Changes to an antibody Fv modelled against an RNA-binding S4 domain protein

The target is an RNA-binding S4 domain protein from Eubacteriales, possibly a single domain of it.

Target sequence: MAEPIEIQTPFIKLEQLLKLAGAFPTGGGCKEAIQSGQVQVNGAVCLLRGKKLHPGDQVTCGGHIWQVITP

Starting Fv, numbered sequentially along each chain: VH: EVQLVESGGGLVQPGGSLRLSCAASGYTLSYHWIHWVRQAPGKGLEWIGGIRSSSGSTIFSPKFKGRFTISADTSKNTAYLQMNSLRAEDTAVYYCARQARFFSLGYWGQGTLVTVSS VL: DIQMTQSPSSLSASVGDRVTITCRASSSLSDNDLHWYQQKPGKAPKLLIYSASRLQSGVPSRFSGSRSGTDFTLTISSLQPEDFATYYCQQSDKGWTFGQGTKVEIK

In silico complex, binder last:
């Protein structure tokens, strides 16, 4: 079941989504997870910390799913 | 509202063990990191470690790895700190706190006192 | 590990004073993963500033945070009676480390 993450902007960058969602306990953890291939965007591995996510996009990491939504 | 309530503190002899509980309400525990922080009398804050129960992931300060363990029971919306081989220097108020945005600690319990003394 | 050194360890100030507290990281943090907390006697800490300079909801605007290199600063622009407390910084870049605290007392 995907956890909704509401954004007030047209997009959010992948690393910022992980920080907002509390996916990891440290900033180094977020960076390492993305750069080591632990994070998928819409089912595909994404290595880009700055990947733009829009409403409807899904992020998967460690068995958790977040979905970006509008207000 | 988000609330965290610690319990299980008390007097224990050196070498003993104690399990602290952190009961959460107003949110689902499994989606958030919960951290344990202690404060010895008259001293500063000291981070122990944390858990995210949905993934089973833990993180620990190197100082406490091996003697302390952290677990959670999602059916009870509760996190636990198991402390073994307690020493006098482990005497402190123990807080649980929920991680908020950008790795900060936005919600804290009231703390529970652990006293390790003969 | 990253050590956080706060200065000063304590200070005395009057209501209305501008107060500045500094935390220095022992090595450069890769991002602004530093936070400030206020703690009054017998109470749990309260988050004031997160991500170096972002004000937590419900915290008065007289509190602000900034960064210069490895130095992070908490400023109280005009000290109020309720601001007499101990302040802690905390980094969350590589593990978690609190500074030793700065006690702000009535002059």
């Amino acid at each position: 079941m995907a956890e909704p993450i509401e954004i007030q902007t047209p997009f959010i960058k992948l690393e910022q989504l992980l920080k907002l969602a509390g996916a990891f306990p440290t900033g180094g953890g977020c960076k390492e997870a993305i750069q080591s291939g632990q994070v998928q965007v819409n089912g595909a591995v994404c290595l880009l910390r700055g990947k733009k996510l829009h409403p409807g996009d899904q992020v998967t990491c460690g068995g958790h799913i977040w979905q970006v939504i509008t207000p | 509202e988000v609330q965290l309530v610690e319990s299980g503190g008390g007097l224990v002899q050196p070498g003993g063990s104690l399990r602290l509980s952190c009961a959460a309400s107003g949110y689902t525990l499994s989606y958030h990191w919960i951290h344990w922080v202690r404060q010895a009398p008259g001293k500063g804050l000291e981070w122990i470690g944390g858990i995210r129960s949905s993934s089973g992931s833990t993180i620990f300060s190197p100082k406490f790895k091996g003697r302390f363990t952290i677990s959670a029971d999602t059916s009870k919306n509760t996190a636990y700190l198991q402390m073994n081989s307690l020493r006098a220097e482990d005497t402190a108020v123990y807080y649980c706190a929920r991680q908020a945005r950008f790795f900060s600690l936005g919600y804290w319990g009231q703390g529970t006192l652990v006293t390790v003394s003969s | 590990d990253i050590q956080m050194t706060q200065s000063p360890s304590s200070l005395s100030a009057s209501v209305g004073d501008r107060v500045t507290i500094t935390c220095r990281a022992s090595s450069s943090l890769s991002d602004n993963d530093l936070h400030w907390y206020q703690q009054k006697p017998g109470k749990a800490p309260k988050l004031l500033i997160y991500s170096a300079s972002r004000l937590q909801s419900g915290v008065p605007s007289r509190f602000s945070g900034s960064r210069s290199g490895t130095d992070f600063t908490l400023t109280i622009s005009s000290l109020q009676p309720e601001d007499f407390a101990t302040y802690y910084c905390q980094q969350s870049d590589k593990g978690w480390t609190f500074g030793q605290g700065t006690k702000v007392e009535i002059k």

All structures and effects on binding are computed predictions, not measurements.

The first mutant combines heavy-chain H35N and light-chain D93F. Neither His35 nor Asp93 has assignable contacts, because the starting Fv cannot be placed reliably on the target. Incorporating the pair is predicted to reduce affinity. The placement remains uncertain, so no contact explains the result, and the starting design stays.

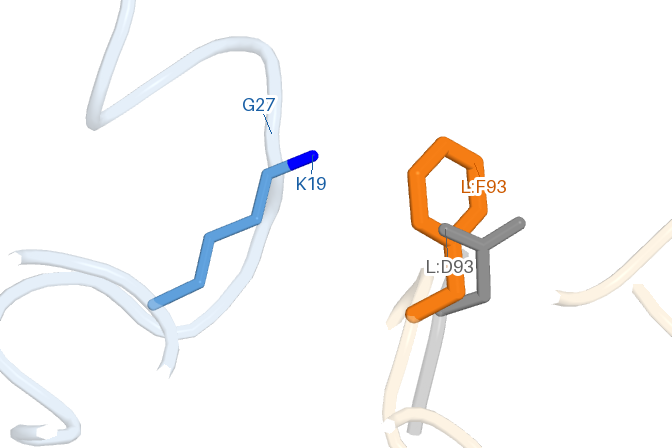
Light-chain D93F near target Lys19 and Gly27, with the old binder overlaid on the new pose, the old side chain gray, the new one orange and target residues blue. Throughout, dashed lines are the polar contacts of just the one model drawn; the description keeps to bonds found in a majority of the models.

Heavy-chain F103L replaces a CDR-H3 phenylalanine whose contacts are likewise undefined. This mutant gives a large predicted affinity gain and becomes the best design so far. The Fv now adopts a defined position, with Leu103 resting against target Lys19 and Thr26. A branched aliphatic side chain probably fits beside the lysine's hydrocarbon stem better than a rigid ring does.

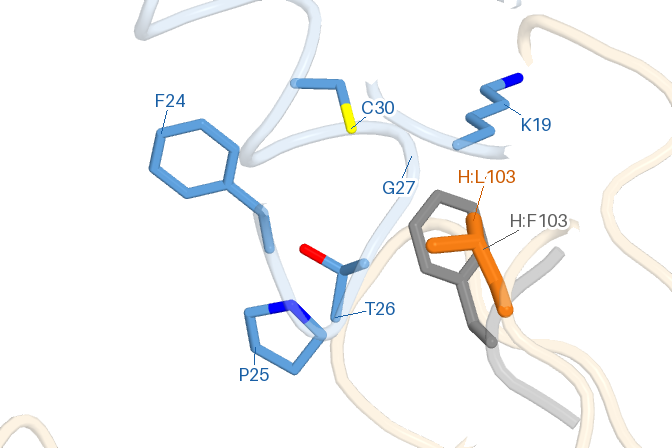
Heavy-chain F103L with target Lys19, Phe24, Pro25 and Thr26.

Heavy-chain F102M comes with light-chain D33L. Phe102 lies against target Gln16, Lys19 and Leu20 and makes a backbone hydrogen bond with Lys19, while Asp33 forms a salt bridge with that lysine. The changes greatly decrease predicted affinity and are dropped. Met102 keeps the backbone bond but misses Gln16, and Leu33 offers Lys19 only nonpolar contact. Losing the charge pair, the ring or both may be responsible.

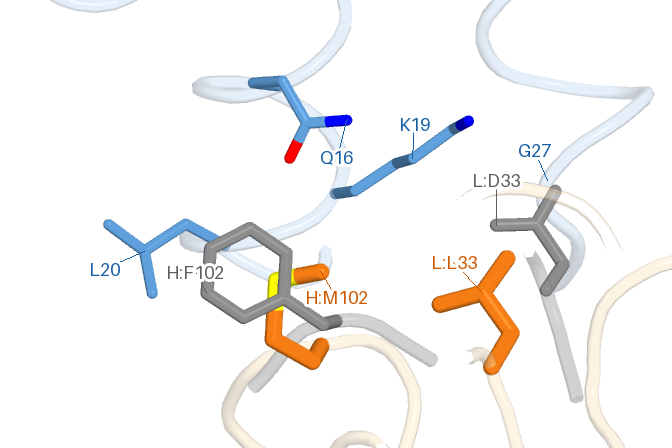
Heavy-chain F102M and light-chain D33L with target Gln16, Lys19 and Leu20.

The next mutant carries heavy-chain I59W and F102L. Ile59 contacts target Pro25, and Phe102 covers target Gln16, Lys19 and Leu20. In the model, it binds far less strongly than the best design so far and is set aside. Trp59 extends to target Phe24, but Leu102 only grazes Lys19 and Leu20 and lacks the backbone bond. Leucine may underfill this site, although the bulky tryptophan could share the blame.

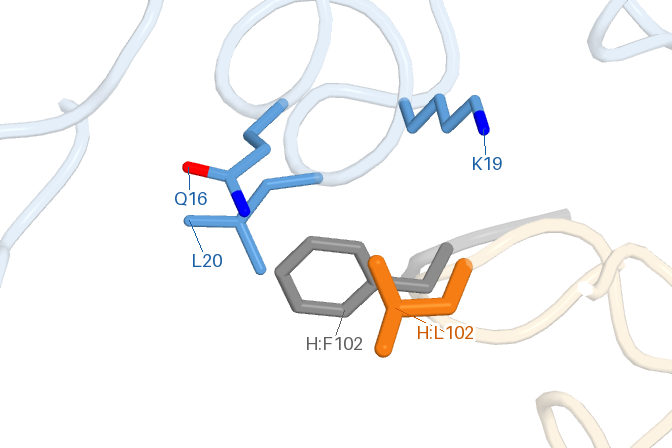
Heavy-chain F102L with target Gln16, Lys19 and Leu20.

Heavy-chain R52S is paired with light-chain S30D. Arg52 hydrogen-bonds to target His64 and the Ala23 backbone, whereas Ser30 only brushes target Arg49. The substitutions enhance predicted affinity, and both are carried forward. Ser52 makes no lasting contact, but Asp30 forms salt bridges with target Lys31 and Arg49, and heavy-chain Tyr31 gains contact with target Ala23 and Trp66. The charge pairs plausibly outweigh Asp30's proximity to target Glu15, though neither change is tested alone.

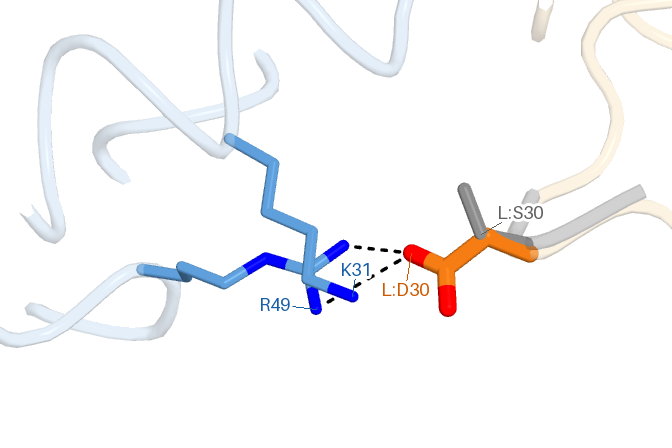
Light-chain S30D with target Lys31 and Arg49.

Heavy-chain S54Q and R101Y replace a serine that skims target His64 and an arginine lying against target Leu20. Predicted binding goes down, and neither is kept. Gln54 finds no stable partner, and Tyr101 meets target Lys19 and Leu20 only lightly. The new side chains seem to add bulk without useful contact.

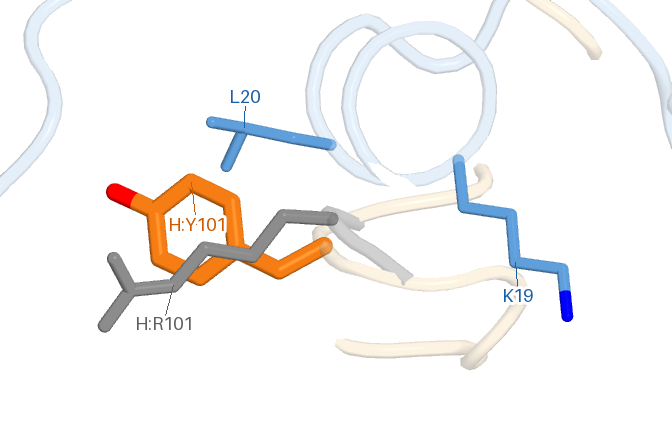
Heavy-chain R101Y with target Lys19 and Leu20.

Heavy-chain L103A shortens the leucine that contacts target Lys19 and Thr26. Incorporating it is expected to reduce affinity sharply, so leucine stays. Ala103 scarcely reaches target Phe24, Pro25 and Thr26, and heavy-chain Tyr31 loses target Ala23, His64 and Trp66. A methyl group appears too small to hold the Fv in place.

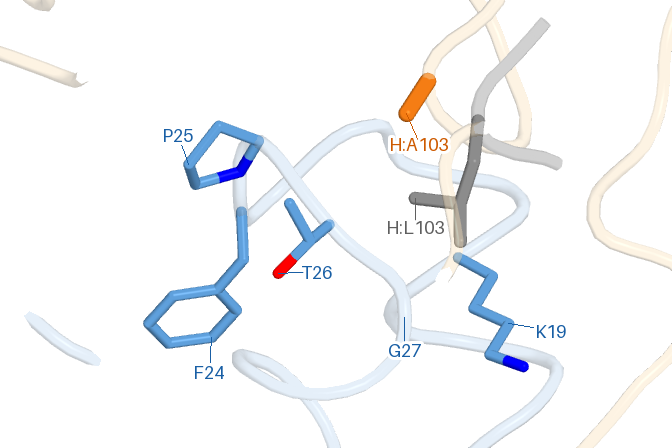
Heavy-chain L103A with target Lys19, Phe24, Pro25 and Thr26.

Heavy-chain L29I and S30D both lie in CDR-H1. Leu29 contacts target Glu3, Ile5 and Ala21, and Ser30 hydrogen-bonds to target Glu3 and His64. The mutant shows roughly unchanged predicted affinity and is not adopted. Ile29 retains only a faint contact with Glu3, and heavy-chain Asp30 has no consistent partner, which suggests that this edge of the interface contributes little.

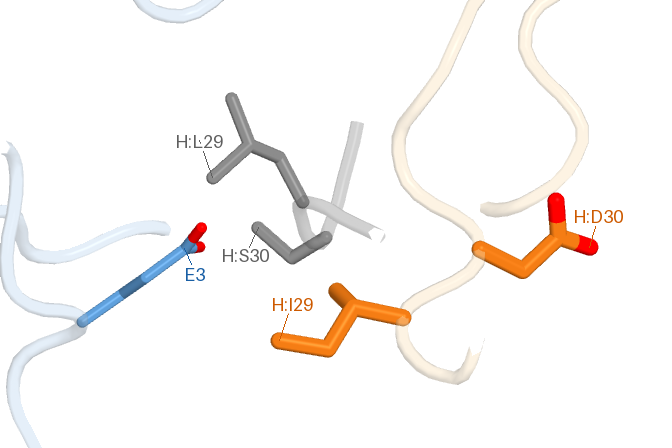
Heavy-chain L29I and S30D near target Glu3, with the old binder overlaid on the new pose.

Heavy-chain L103N and light-chain D33V alter two partners of target Lys19, the leucine that rests on it and the aspartate that pairs with its charge. Together they greatly decrease predicted affinity and are discarded. The Fv can no longer be placed reliably, perhaps because the lysine loses its nonpolar and ionic partners at once.

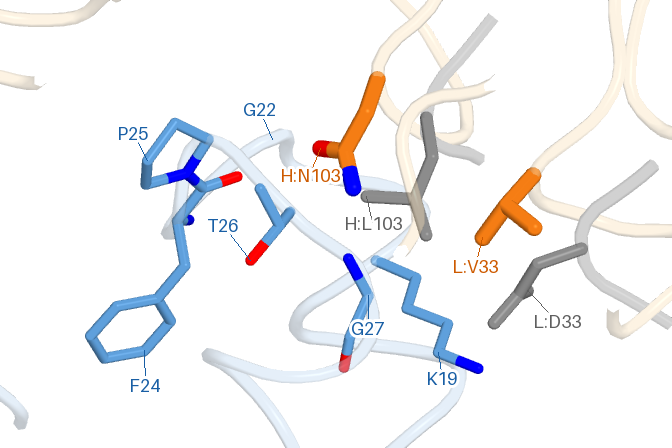
Heavy-chain L103N and light-chain D33V with target Lys19 and Phe24 to Gly27.

Heavy-chain F102S is combined with light-chain D93Y. Phe102 contacts target Gln16, Lys19 and Leu20, and Asp93 bonds to the target Gly28 backbone through both its side chain and its backbone. This mutant is predicted to bind far less strongly and is not retained. Ser102 makes only glancing contacts. Tyr93 keeps the backbone bond and lies against target Lys19, Gly27 and Gly28, but light-chain Asp30 trades target Lys31 and Arg49 for Lys19. Removing one ring and adding another may shift the interface.

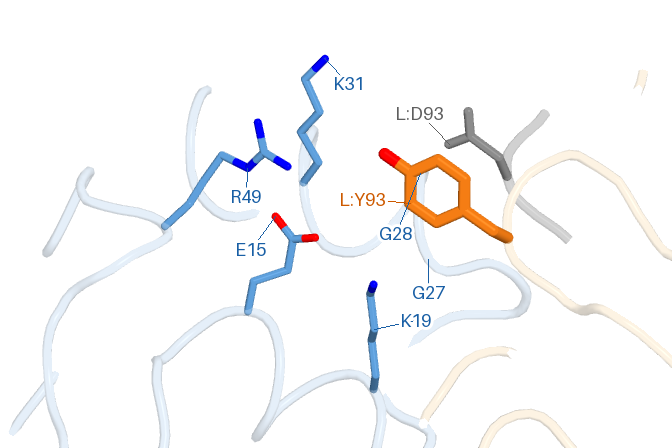
Light-chain D93Y with target Lys19, Gly27, Gly28, Lys31 and Arg49.

Heavy-chain S54N changes the serine at the margin of target His64. The substitution is about neutral for predicted affinity, and serine stays. Asn54 touches His64 just as lightly, consistent with a peripheral position. Heavy-chain Tyr31 loses target Ala23 and Trp66 at no evident cost.

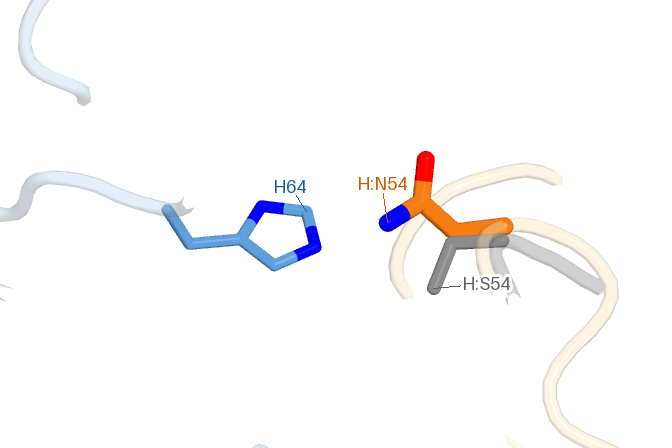
Heavy-chain S54N with target His64.

Light-chain D33E lengthens the acid that pairs with target Lys19 by one methylene. Computed binding goes down steeply, and aspartate stays. Glu33 preserves the salt bridge, but light-chain Asp30 loses its own with target Lys31. The longer side chain may displace CDR-L1, implying that geometry matters here as well as charge.

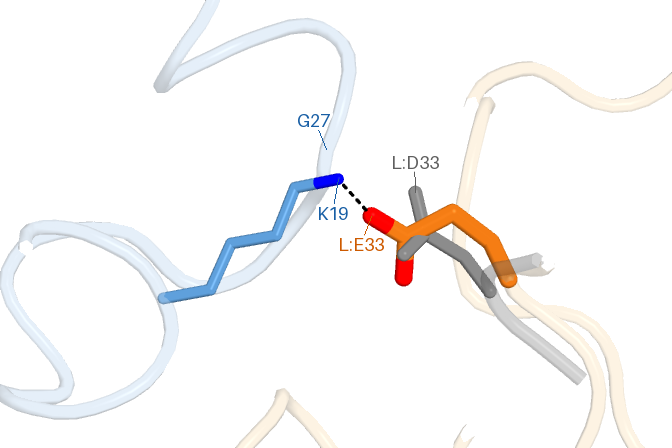
Light-chain D33E with target Lys19 and Gly27.

Heavy-chain L29Y and L103H replace the leucine against target Glu3, Ile5 and Ala21 and the one against target Lys19 and Thr26. Incorporating them is predicted to reduce affinity, so both leucines remain. Tyr29 only grazes Glu3. His103 keeps the leucine's partners and adds target Pro25, while heavy-chain Phe102 loses target Gln16. A polar ring may sit less well here, though Tyr29 could also contribute.

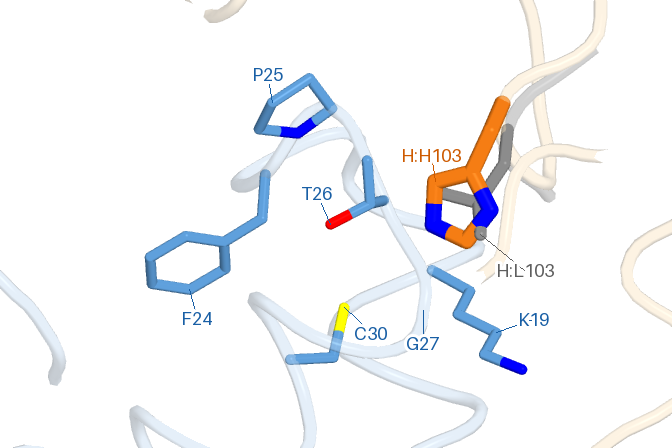
Heavy-chain L103H with target Lys19, Pro25 and Thr26.

Heavy-chain L103E accompanies light-chain D93L. Leu103 contacts target Lys19 and Thr26, and Asp93 hydrogen-bonds to target Gly28. The mutant shows a large predicted affinity loss and is dropped. Glu103 gains a salt bridge with Lys19, but Leu93 loses both Gly28 bonds. The new charge pair probably cannot repay those bonds and the cost of shielding a carboxylate from water.

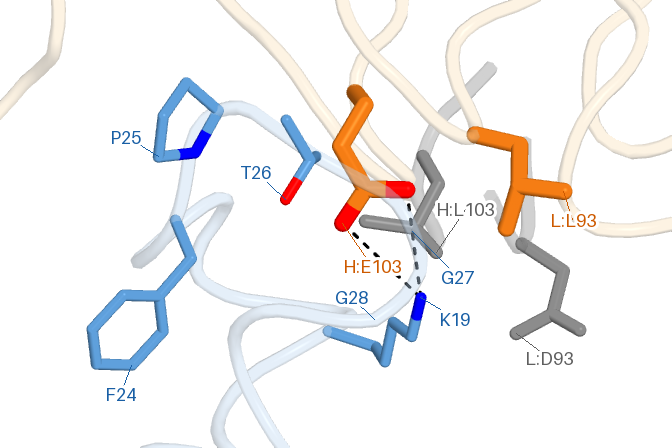
Heavy-chain L103E and light-chain D93L with target Lys19, Pro25, Thr26 and Gly28.

Heavy-chain R101G is made with light-chain W96T. Arg101 lies against target Leu20, and Trp96 hydrogen-bonds to the target Pro25 backbone. The changes increase predicted affinity, and this becomes the best design so far. Gly101 and Thr96 make only faint contact, and light-chain Asp93 loses its side-chain bond to target Gly28, so contacts do not explain the gain. Less crowding, or less positive charge near target Lys19, might help, but the changes cannot be separated.

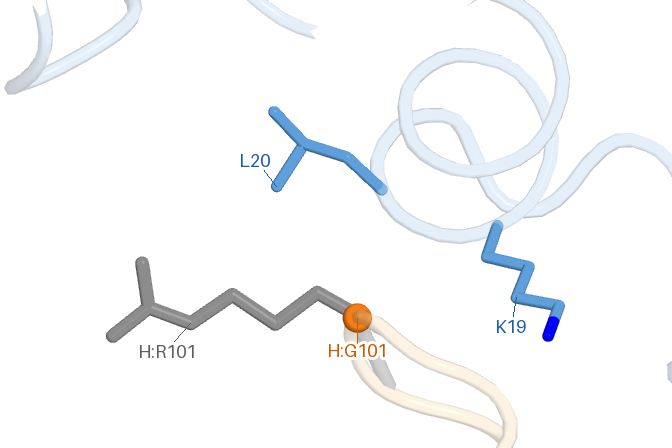
Heavy-chain R101G with target Lys19 and Leu20.

Heavy-chain S54A and L103Y alter the serine skimming target His64 and the leucine against target Lys19 and Thr26. The mutant is expected to bind far less strongly and is not kept. Ala54 still skims His64. Tyr103 spreads across target Lys19 and Phe24 to Gly27, but light-chain Asp30 loses target Arg49 and light-chain Asp31 loses its hydrogen bond to target Gln16. The ring may wedge the light chain away, in keeping with phenylalanine's poor showing here.

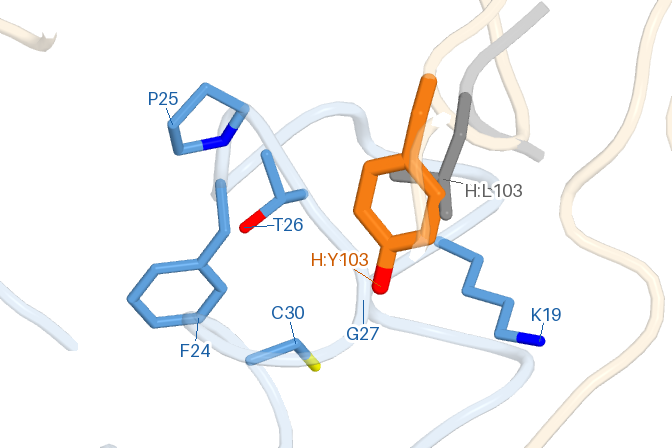
Heavy-chain L103Y with target Lys19 and Phe24 to Gly27.

The best design overall carries heavy-chain R52S, R101G and F103L with light-chain S30D and W96T. It has a confidently modelled interface and far stronger predicted binding than the starting Fv.

Final sequence: VH: EVQLVESGGGLVQPGGSLRLSCAASGYTLSYHWIHWVRQAPGKGLEWIGGISSSSGSTIFSPKFKGRFTISADTSKNTAYLQMNSLRAEDTAVYYCARQAGFLSLGYWGQGTLVTVSS VL: DIQMTQSPSSLSASVGDRVTITCRASSSLDDNDLHWYQQKPGKAPKLLIYSASRLQSGVPSRFSGSRSGTDFTLTISSLQPEDFATYYCQQSDKGTTFGQGTKVEIK

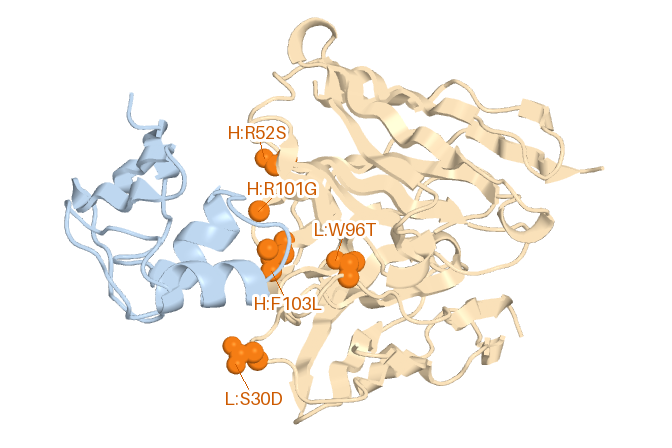
The final complex, with the target pale blue, the binder pale orange and side chains that differ from the start as orange spheres.

The predictions favor a binder that surrounds target Lys19 with leucine at heavy-chain 103, phenylalanine at heavy-chain 102 and aspartates at light-chain 31 and 33. A further aspartate at light-chain 30 pairs with target Lys31 and Arg49. The target loop from Ala23 to Gly28 offers backbone hydrogen bonds to heavy-chain Trp33 and Gln99 and light-chain Ser92 and Asp93, with nonpolar contact for heavy-chain Trp33 and Ile59. Small residues are accommodated at heavy-chain 52 and 101 and light-chain 96, and heavy-chain 29, 30 and 54 appear peripheral.

The predictions disfavor alanine, rings or polar groups at heavy-chain 103, loss of the ring at heavy-chain 102, and a longer or uncharged side chain at light-chain 33, although much of this evidence comes from paired changes. Close fit around target Lys19 appears to matter more than additional contact.